# Minibinder against a ribosomal protein S5 domain 2-like protein from Thiomonas

## The starting design and how it sits

The target is a ribosomal protein S5 domain 2-like protein from Thiomonas, and the sequence used here may be one domain of it. Every structure and every outcome on this page comes from a prediction model; none is measured in an assay.

Target sequence: MGLNDLRLAALRAADIDLSTVGEVMADQPISRSGTLHLEMLRQPEAFAAMFAARYAQQAEFRLHYRAAPTEWVQDASPASAQPRCWLGLVIPKKFCKPAVRRNLIKRVMRQALRELRLPSEAQMQAPVLMLRLTRKLPAEFRSARSPALLAYVQQAVNALLKSWIERTVVVTGRSAA

Starting binder: QLSDEERQYLRAMLRRTLYDVVRRAREAGEPGAARYSEEEIEDELDDFFEWVIEQLEEYEAEQ

Here is the predicted structure of the unmutated complex.
């Protein structure tokens, strides 16, 4: 029970290689032109750095974003034409207690990112994103059936992703300005 | 599963990590870091701690 045992636990958290095999690989078979190749954040220090990153807020959701460090891009396999995107998702228990509901919200979040279409002329740095629920959902959705909850979350997350795109991605119409 | 003592130690380590990250971001002039209050950092520590616990539990379940 000593400090070395606790340091080993923290090192395991920092060195997890199986960072979402059951949640990411099993749930996202969709790959489309102009979409992002999602990688899940695995290391605690990388995740912690996202709290200090710039962010956009929409309703109960916050998206922190930054460009991936150069070493991440150099270490990643160049297997796909899609730009890479590293993703962290946080649905705190204090804002959504049932685990089934938290997992449902995370699935909607991941799917929104998989379906996100970039303008065909856009240039995008490989982004690192952290998407958080920052307060309880409105009371009408905390006990709502899945379709109403999904629609609310999807609409808010899509608006948030649009805001991120407008702030960070050069679009053909904007490049003339 | 981590004991209460192990959780407390892990949380203290993650707290230091998060405060160091925020401090370095402020020194670098990152706009997101300039508005952080201590209360907001503590809320984010809760989110960070829960995320780490989830990763550890998922890792152990797959072993």

The binder is a 63-residue helical minibinder. In the predicted complex, its first helix lies against the target's N-terminal helix and the segment around target F51. Binder E6 and Y9 rest on target L6, L10 and M13 on A10, L18 on F51, and V21 on A48 and A49. In the loop before the third helix, the Y36 side chain hydrogen-bonds to the backbone of target F51.

The third helix mixes greasy and acidic contacts. Binder F48 sits among target P44, F47, A48 and F51, and W51 covers L41 through P44 plus F47. Around them, binder D43 and D46 pair with target K94, E44 and D47 with R132, and E54 with K106, while E50 meets P92 and K93. This design is the first incumbent.

## G32→W, Y36→Q, E50→R

This mutant carries three substitutions. G32, in the short second helix, only grazes target A52 and A53. Y36 contacts F51 and hydrogen-bonds to its backbone, and E50 contacts P92 and K93.

Taken together, the three may well bind the target about as tightly as the incumbent, which stays in place. W32 now rests on A52 and A53, Q36 hydrogen-bonds to the backbone of A52, and R50 sits near K94, a like charge. The whole pose shifts, so gains and losses may cancel, but no single substitution can be held responsible.

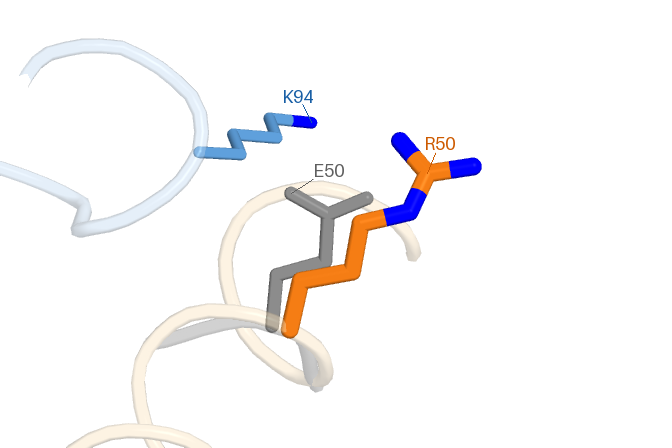
Binder E50→R near target K94, with the old binder laid onto the new pose; the old side chain is gray, the new one orange and the target blue. Here and below, any dashes link polar atoms that lie close in one sampled model; the text counts only contacts that most of the models share.

## L18→F

L18, on the first helix, rests against target F51.

Judged against the incumbent, L18→F is predicted to confer essentially no change in binding, and the incumbent stays. F18 keeps F51 and adds A48, as a larger side chain can. The added contact does not appear to buy anything; binder R7 also moves near target K93, a like charge that may offset it.

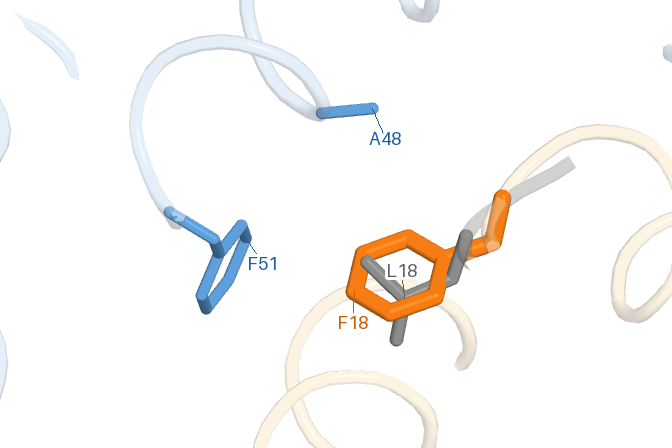
Binder L18→F beside target A48 and F51.

## D47→F

D47, on the third helix, touches target F51 and V90 and forms a salt bridge with R132.

If the incumbent takes on D47→F, it is expected to bind the target less strongly, so the mutant is dropped. The model does not place F47 reliably, so its contacts cannot be read. An aromatic ring may simply be too bulky for this spot.

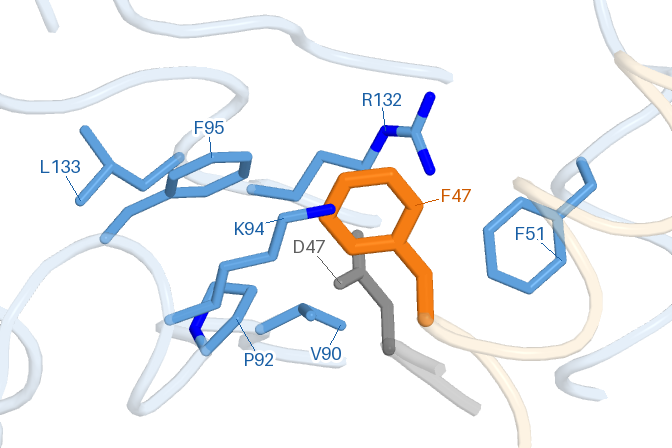
Binder D47→F, with target F51, V90, P92, K94, F95, R132 and L133.

## V22→I

V22, on the first helix, has no lasting contact with the target.

Swapping in V22→I is predicted to leave a stronger binder of the target, and this mutant becomes the incumbent. I22 makes no steady contact either. Binder R24 gains a salt bridge with target E45, which may help, but the contacts do not show how the substitution brings it about.

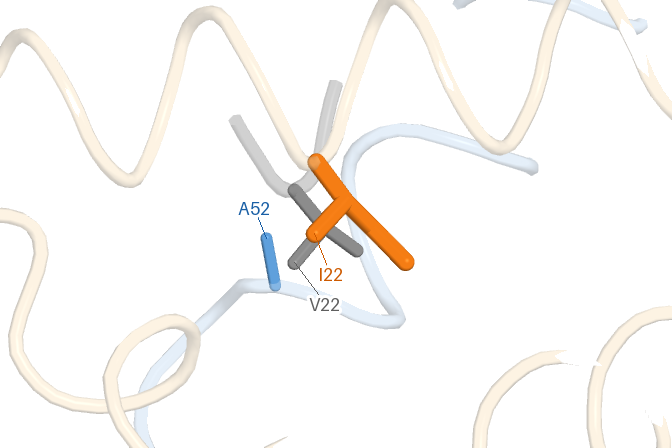
Binder V22→I, with target A52 nearby.

## E6→Q, F48→R, E50→Q

Three substitutions come together again. E6 lightly touches target M1 and L6. F48 is buried among P44, F47, A48 and F51. E50 touches K93 and hydrogen-bonds to its backbone.

This triple mutant may well bind the target far less tightly than the incumbent, which is kept. None of the three new side chains has a dependable predicted position. Putting a charged arginine in place of F48's greasy ring is a plausible cause, but the substitutions are not separated here.

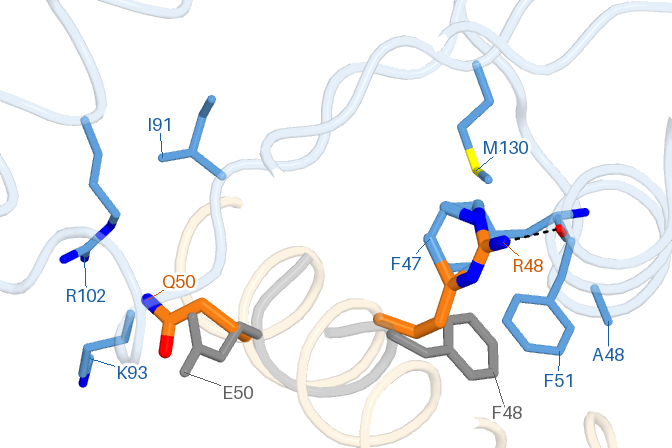
Binder F48→R and E50→Q, with target F47, A48, F51, I91, K93, R102 and M130.

## R35→Q

R35, at the second helix, lies against target Y55.

Judged against the incumbent, R35→Q is predicted to confer diminished binding, and the incumbent stays. Q35 only just reaches Y55. Glutamine is shorter than arginine, so lost contact is the likely reason.

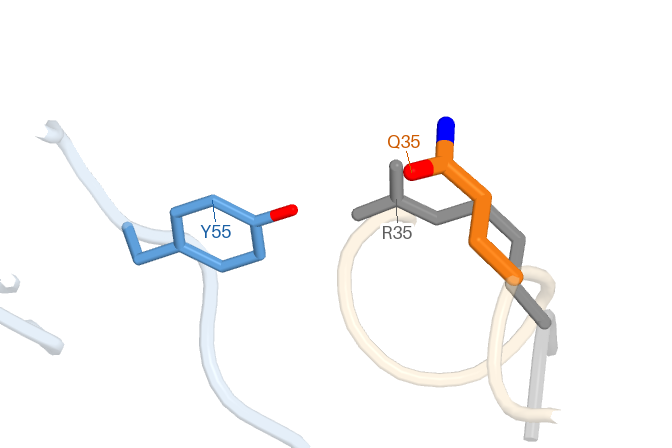
Binder R35→Q beside target Y55.

## L56→I

L56, late in the third helix, makes no steady contact with the target.

If the incumbent is edited by L56→I, it is expected to bind the target more strongly, and the mutant takes over as incumbent. I56 now rests on target A14. This small hydrophobic contact may account for the gain.

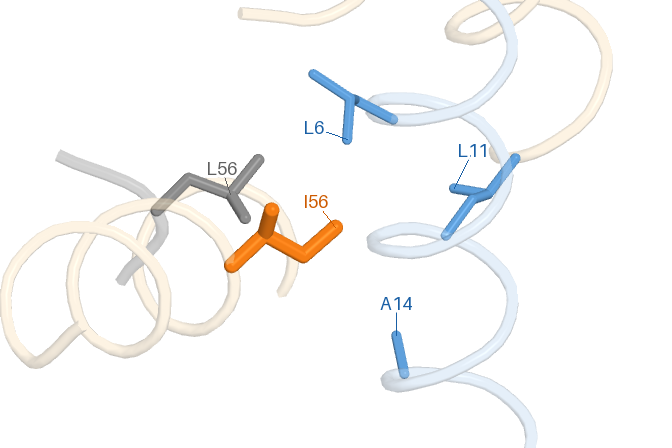
Binder L56→I, with target L6, L11 and A14.

## T17→N

T17, midway along the first helix, packs against target E45.

Swapping in T17→N is predicted to leave a much weaker binder of the target, so the incumbent stands. N17 finds no steady partner, the pose shifts, and binder D47 loses its contact with target P92. Asparagine lacks threonine's methyl group, which may be what holds the contact with E45.

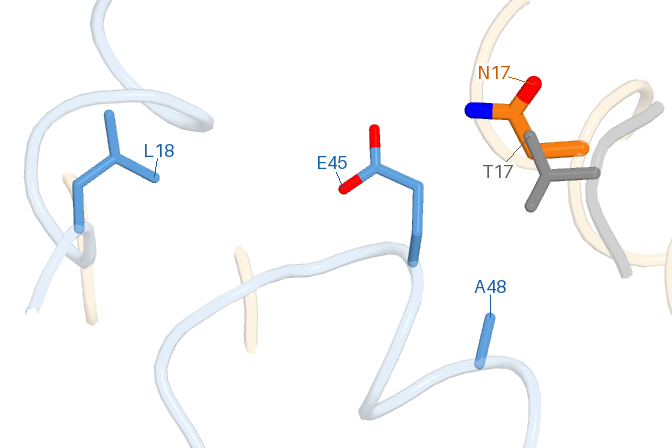
Binder T17→N, with target L18, E45 and A48.

## Q55→L

Q55, on the third helix, grazes target L41.

Taken alone, the Q55→L mutant may well bind the target less tightly than the incumbent, which remains. Yet L55 touches more: target A14 and R42. Elsewhere, binder M13 reaches L11 and I56 reaches A10, while W51 loses P44. The loss at W51 may matter, but the contacts as a whole do not explain the result.

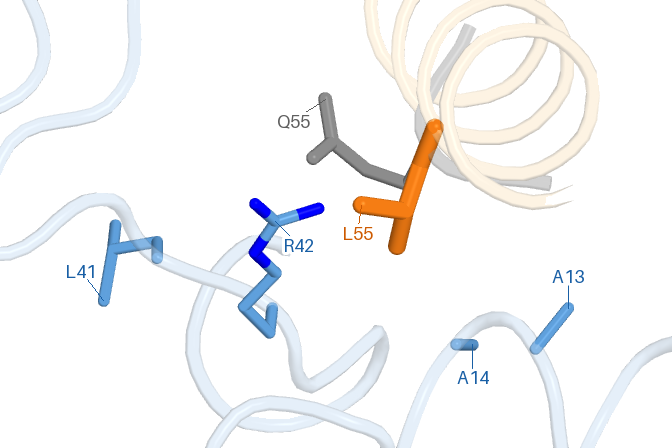
Binder Q55→L, with target A13, A14, L41 and R42.

## Y36→W

In the incumbent, Y36 packs on target F51 and A52, and its side chain hydrogen-bonds to the backbone of F51.

Judged against the incumbent, Y36→W is predicted to confer diminished binding, and it is not carried forward. W36 still packs on F51 but loses the hydrogen bond. The backbone hydrogen bond between binder A33 and target A52 disappears too. Losing polar contacts with this stretch of backbone is the likely cost.

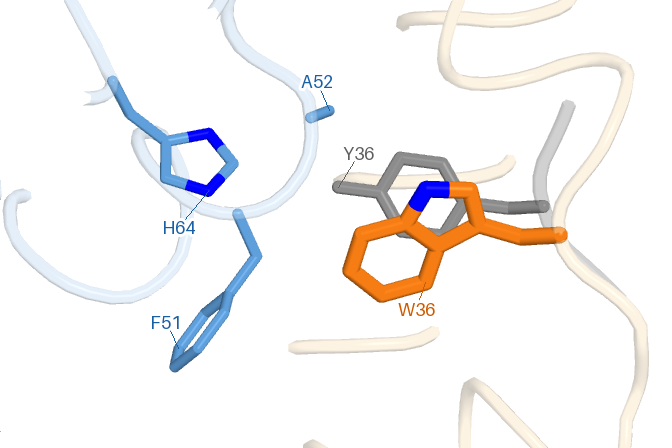
Binder Y36→W, with target F51, A52 and H64.

## V21→Q

V21, on the first helix, packs on target A48 and A49.

If the incumbent takes V21→Q, it is expected to bind the target more strongly, and this mutant is the new incumbent. Q21 keeps both alanines. The pose shifts, and the Y36 side chain gains a hydrogen bond to the backbone of A52. That extra bond may contribute, though its link to position 21 is unclear.

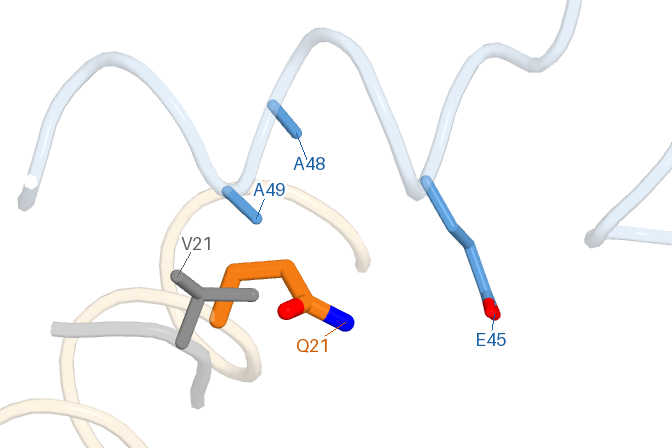
Binder V21→Q, with target E45, A48 and A49.

## A33→I

A33, in the second helix, has a backbone-to-backbone hydrogen bond with target A52.

Swapping in A33→I is predicted to leave a far weaker binder of the target, so the incumbent is retained. I33 has no reliable predicted position. The bulkier side chain probably crowds a place where the two backbones need to come close.

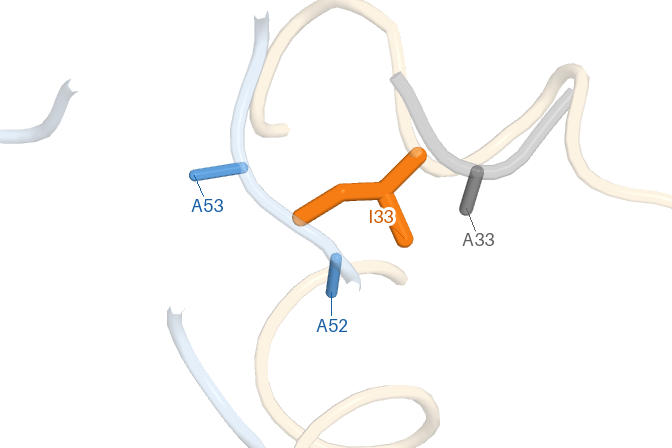
Binder A33→I, with target A52 and A53.

## D43→Y

D43, near the start of the third helix, forms a salt bridge with target K94.

Taken alone, the D43→Y mutant may well bind the target far less tightly than the incumbent, which stays. Y43 has only slight contact with K94, F95 and T134. The pose moves, and Y36 loses its contacts with A52. Tyrosine lacks the negative charge that suits K94, a likely part of the problem.

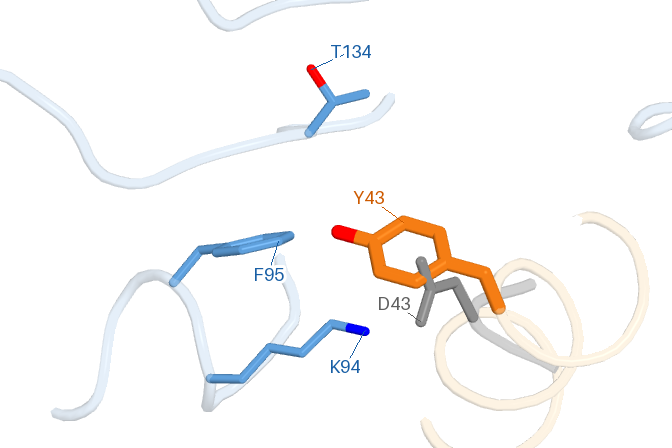
Binder D43→Y, with target K94, F95 and T134.

## Y36→K

In the incumbent, the Y36 side chain hydrogen-bonds to the backbone of target F51 and A52, and its ring packs on A52.

Judged against the incumbent, Y36→K is predicted to confer improved binding, and it becomes the incumbent. The pose shifts, and K36 keeps a hydrogen bond to the backbone of F51. Lysine evidently can replace the polar role of tyrosine, but with fewer contacts listed, the gain itself is unexplained.

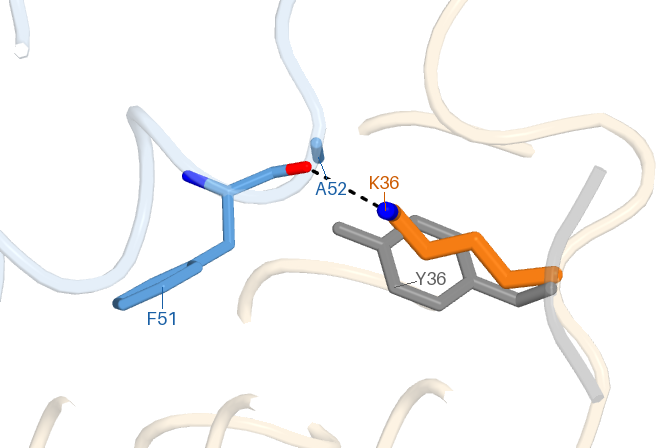
Binder Y36→K, with target F51 and A52.

## D43→E, F48→R, W51→Q

All three substitutions fall on the third helix. In the incumbent, D43 only skims target K94, F48 packs on P44, F47, A48 and F51, and W51 covers L41, R42, Q43, P44 and F47.

If the incumbent is edited by all three, it is expected to bind the target far less strongly, so it stays unedited. The binder adopts a different pose. E43 has no steady contact, R48 touches F51 but sits near the like charge of R132, and Q51 moves to V90, P92 and the backbone of I91. Replacing two large aromatics with polar chains probably undoes the greasy contact, though the shares cannot be divided.

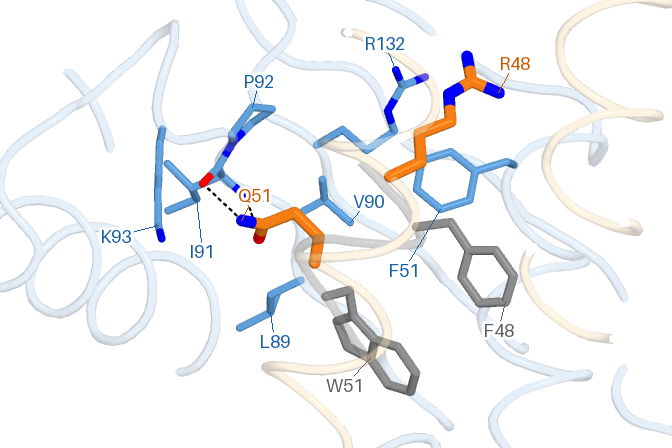
Binder W51→Q and F48→R, with target F51, L89, V90, I91, P92, K93 and R132.

## R7→L, G32→A, D47→I

R7 has no steady target contact. G32 sits loosely by target F51, A52, A53 and R54. D47 touches F51 and V90 and pairs with R132.

Swapping in this trio is predicted to leave a stronger binder of the target, and the triple mutant becomes the incumbent. L7 still touches nothing steadily, and A32 remains a light contact. I47 packs on F51 and P92, and binder E30 gains a salt bridge with target R54. A hydrophobic chain next to F51 and P92 is a reasonable source of the gain, but the credit belongs to the trio.

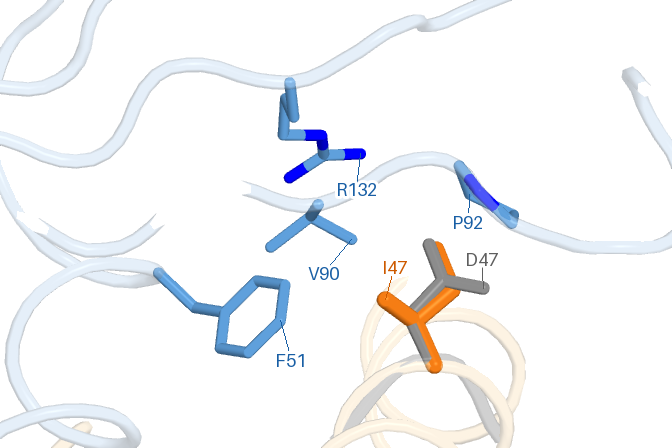
Binder D47→I, with target F51, V90, P92 and R132 and the old binder laid onto the new pose.

## E54→A

E54, on the third helix, forms a salt bridge with target K106.

Taken alone, the E54→A mutant may well bind the target about as tightly as the incumbent, which is kept. A54 touches nothing steadily, while binder A32 picks up target Y55. The salt bridge may therefore contribute little overall.

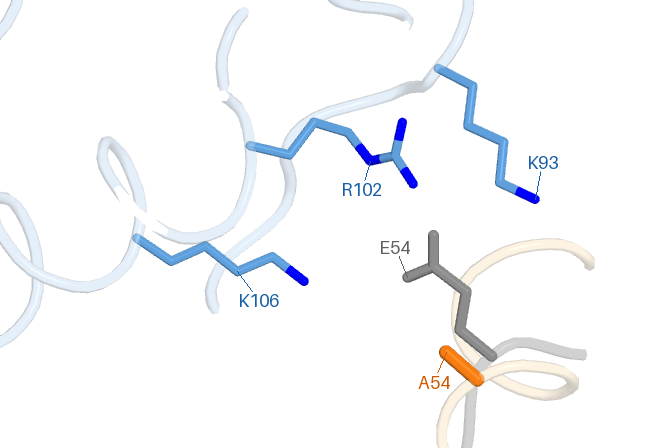
Binder E54→A, with target K93, R102 and K106.

## I47→A

I47 packs on target F51 and P92.

Judged against the incumbent, I47→A is predicted to confer little or no change in binding, and the incumbent stays. A47 keeps F51 but gives up P92, as a smaller side chain would. New contacts elsewhere, including a salt bridge between binder D43 and target K94, may compensate.

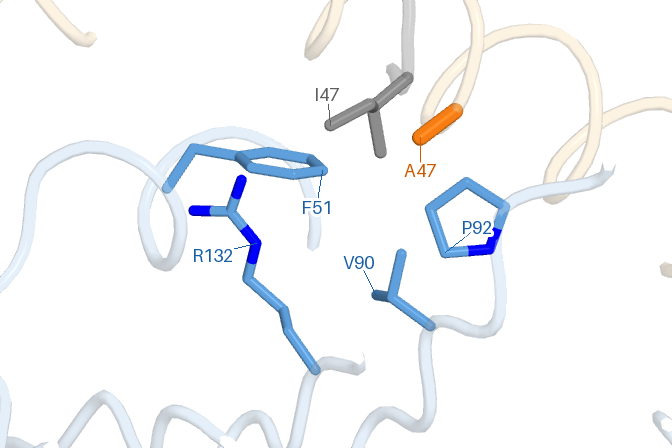
Binder I47→A, with target F51, V90, P92 and R132.

## The overall best

The best design is the one carrying R7→L, V21→Q, V22→I, G32→A, Y36→K, D47→I and L56→I. It is predicted to bind far better than the starting design, and its modelled interface is confident.

Final binder: QLSDEELQYLRAMLRRTLYDQIRRAREAGEPAAARKSEEEIEDELDIFFEWVIEQIEEYEAEQ

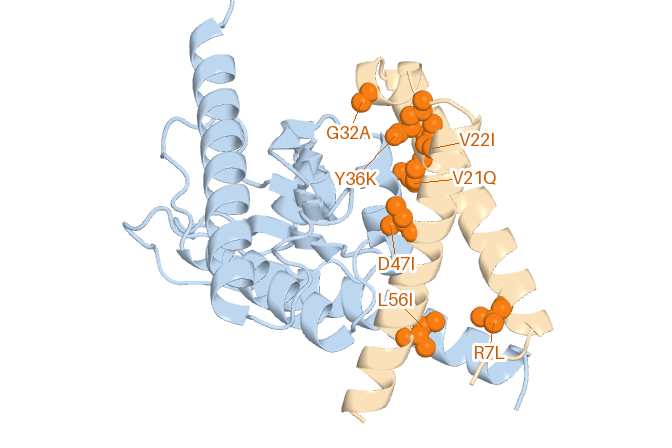
The whole final complex, with the target pale blue, the binder pale orange and the side chains that differ from the start as orange spheres.

## What this target wants from a binder

The predictions favor a greasy core on the third helix, set against target P44, F47 and F51. Large aromatics at binder 48 and 51 fill it. Polar replacements there appear only in mutants that fare far worse, always alongside other substitutions, so the warning is strong but not isolated.

Next to that core, position 47 accepts isoleucine or alanine about equally, while phenylalanine is disfavored. Position 18 takes leucine or phenylalanine.

Acidic side chains suit the target's basic rim of K93, K94, K106 and R132. Aspartate at 43 is clearly preferred to tyrosine, but the acid at 54 looks dispensable. At 50, the acid sits well by K93, though its replacements are never tested alone.

Near target F51 and A52, the predictions favor a small residue at 33 and a side chain at 36 that hydrogen-bonds to the target's backbone: lysine over tyrosine, and tyrosine over tryptophan. Arginine at 35 is worth keeping for its reach to Y55.

On the first helix, threonine at 17 is best left alone, and glutamine at 21 is preferred to valine. Isoleucine is favored at 22 and 56, but leucine at 55 is not, even though it adds contacts. More contact alone is no guarantee of a better predicted binder.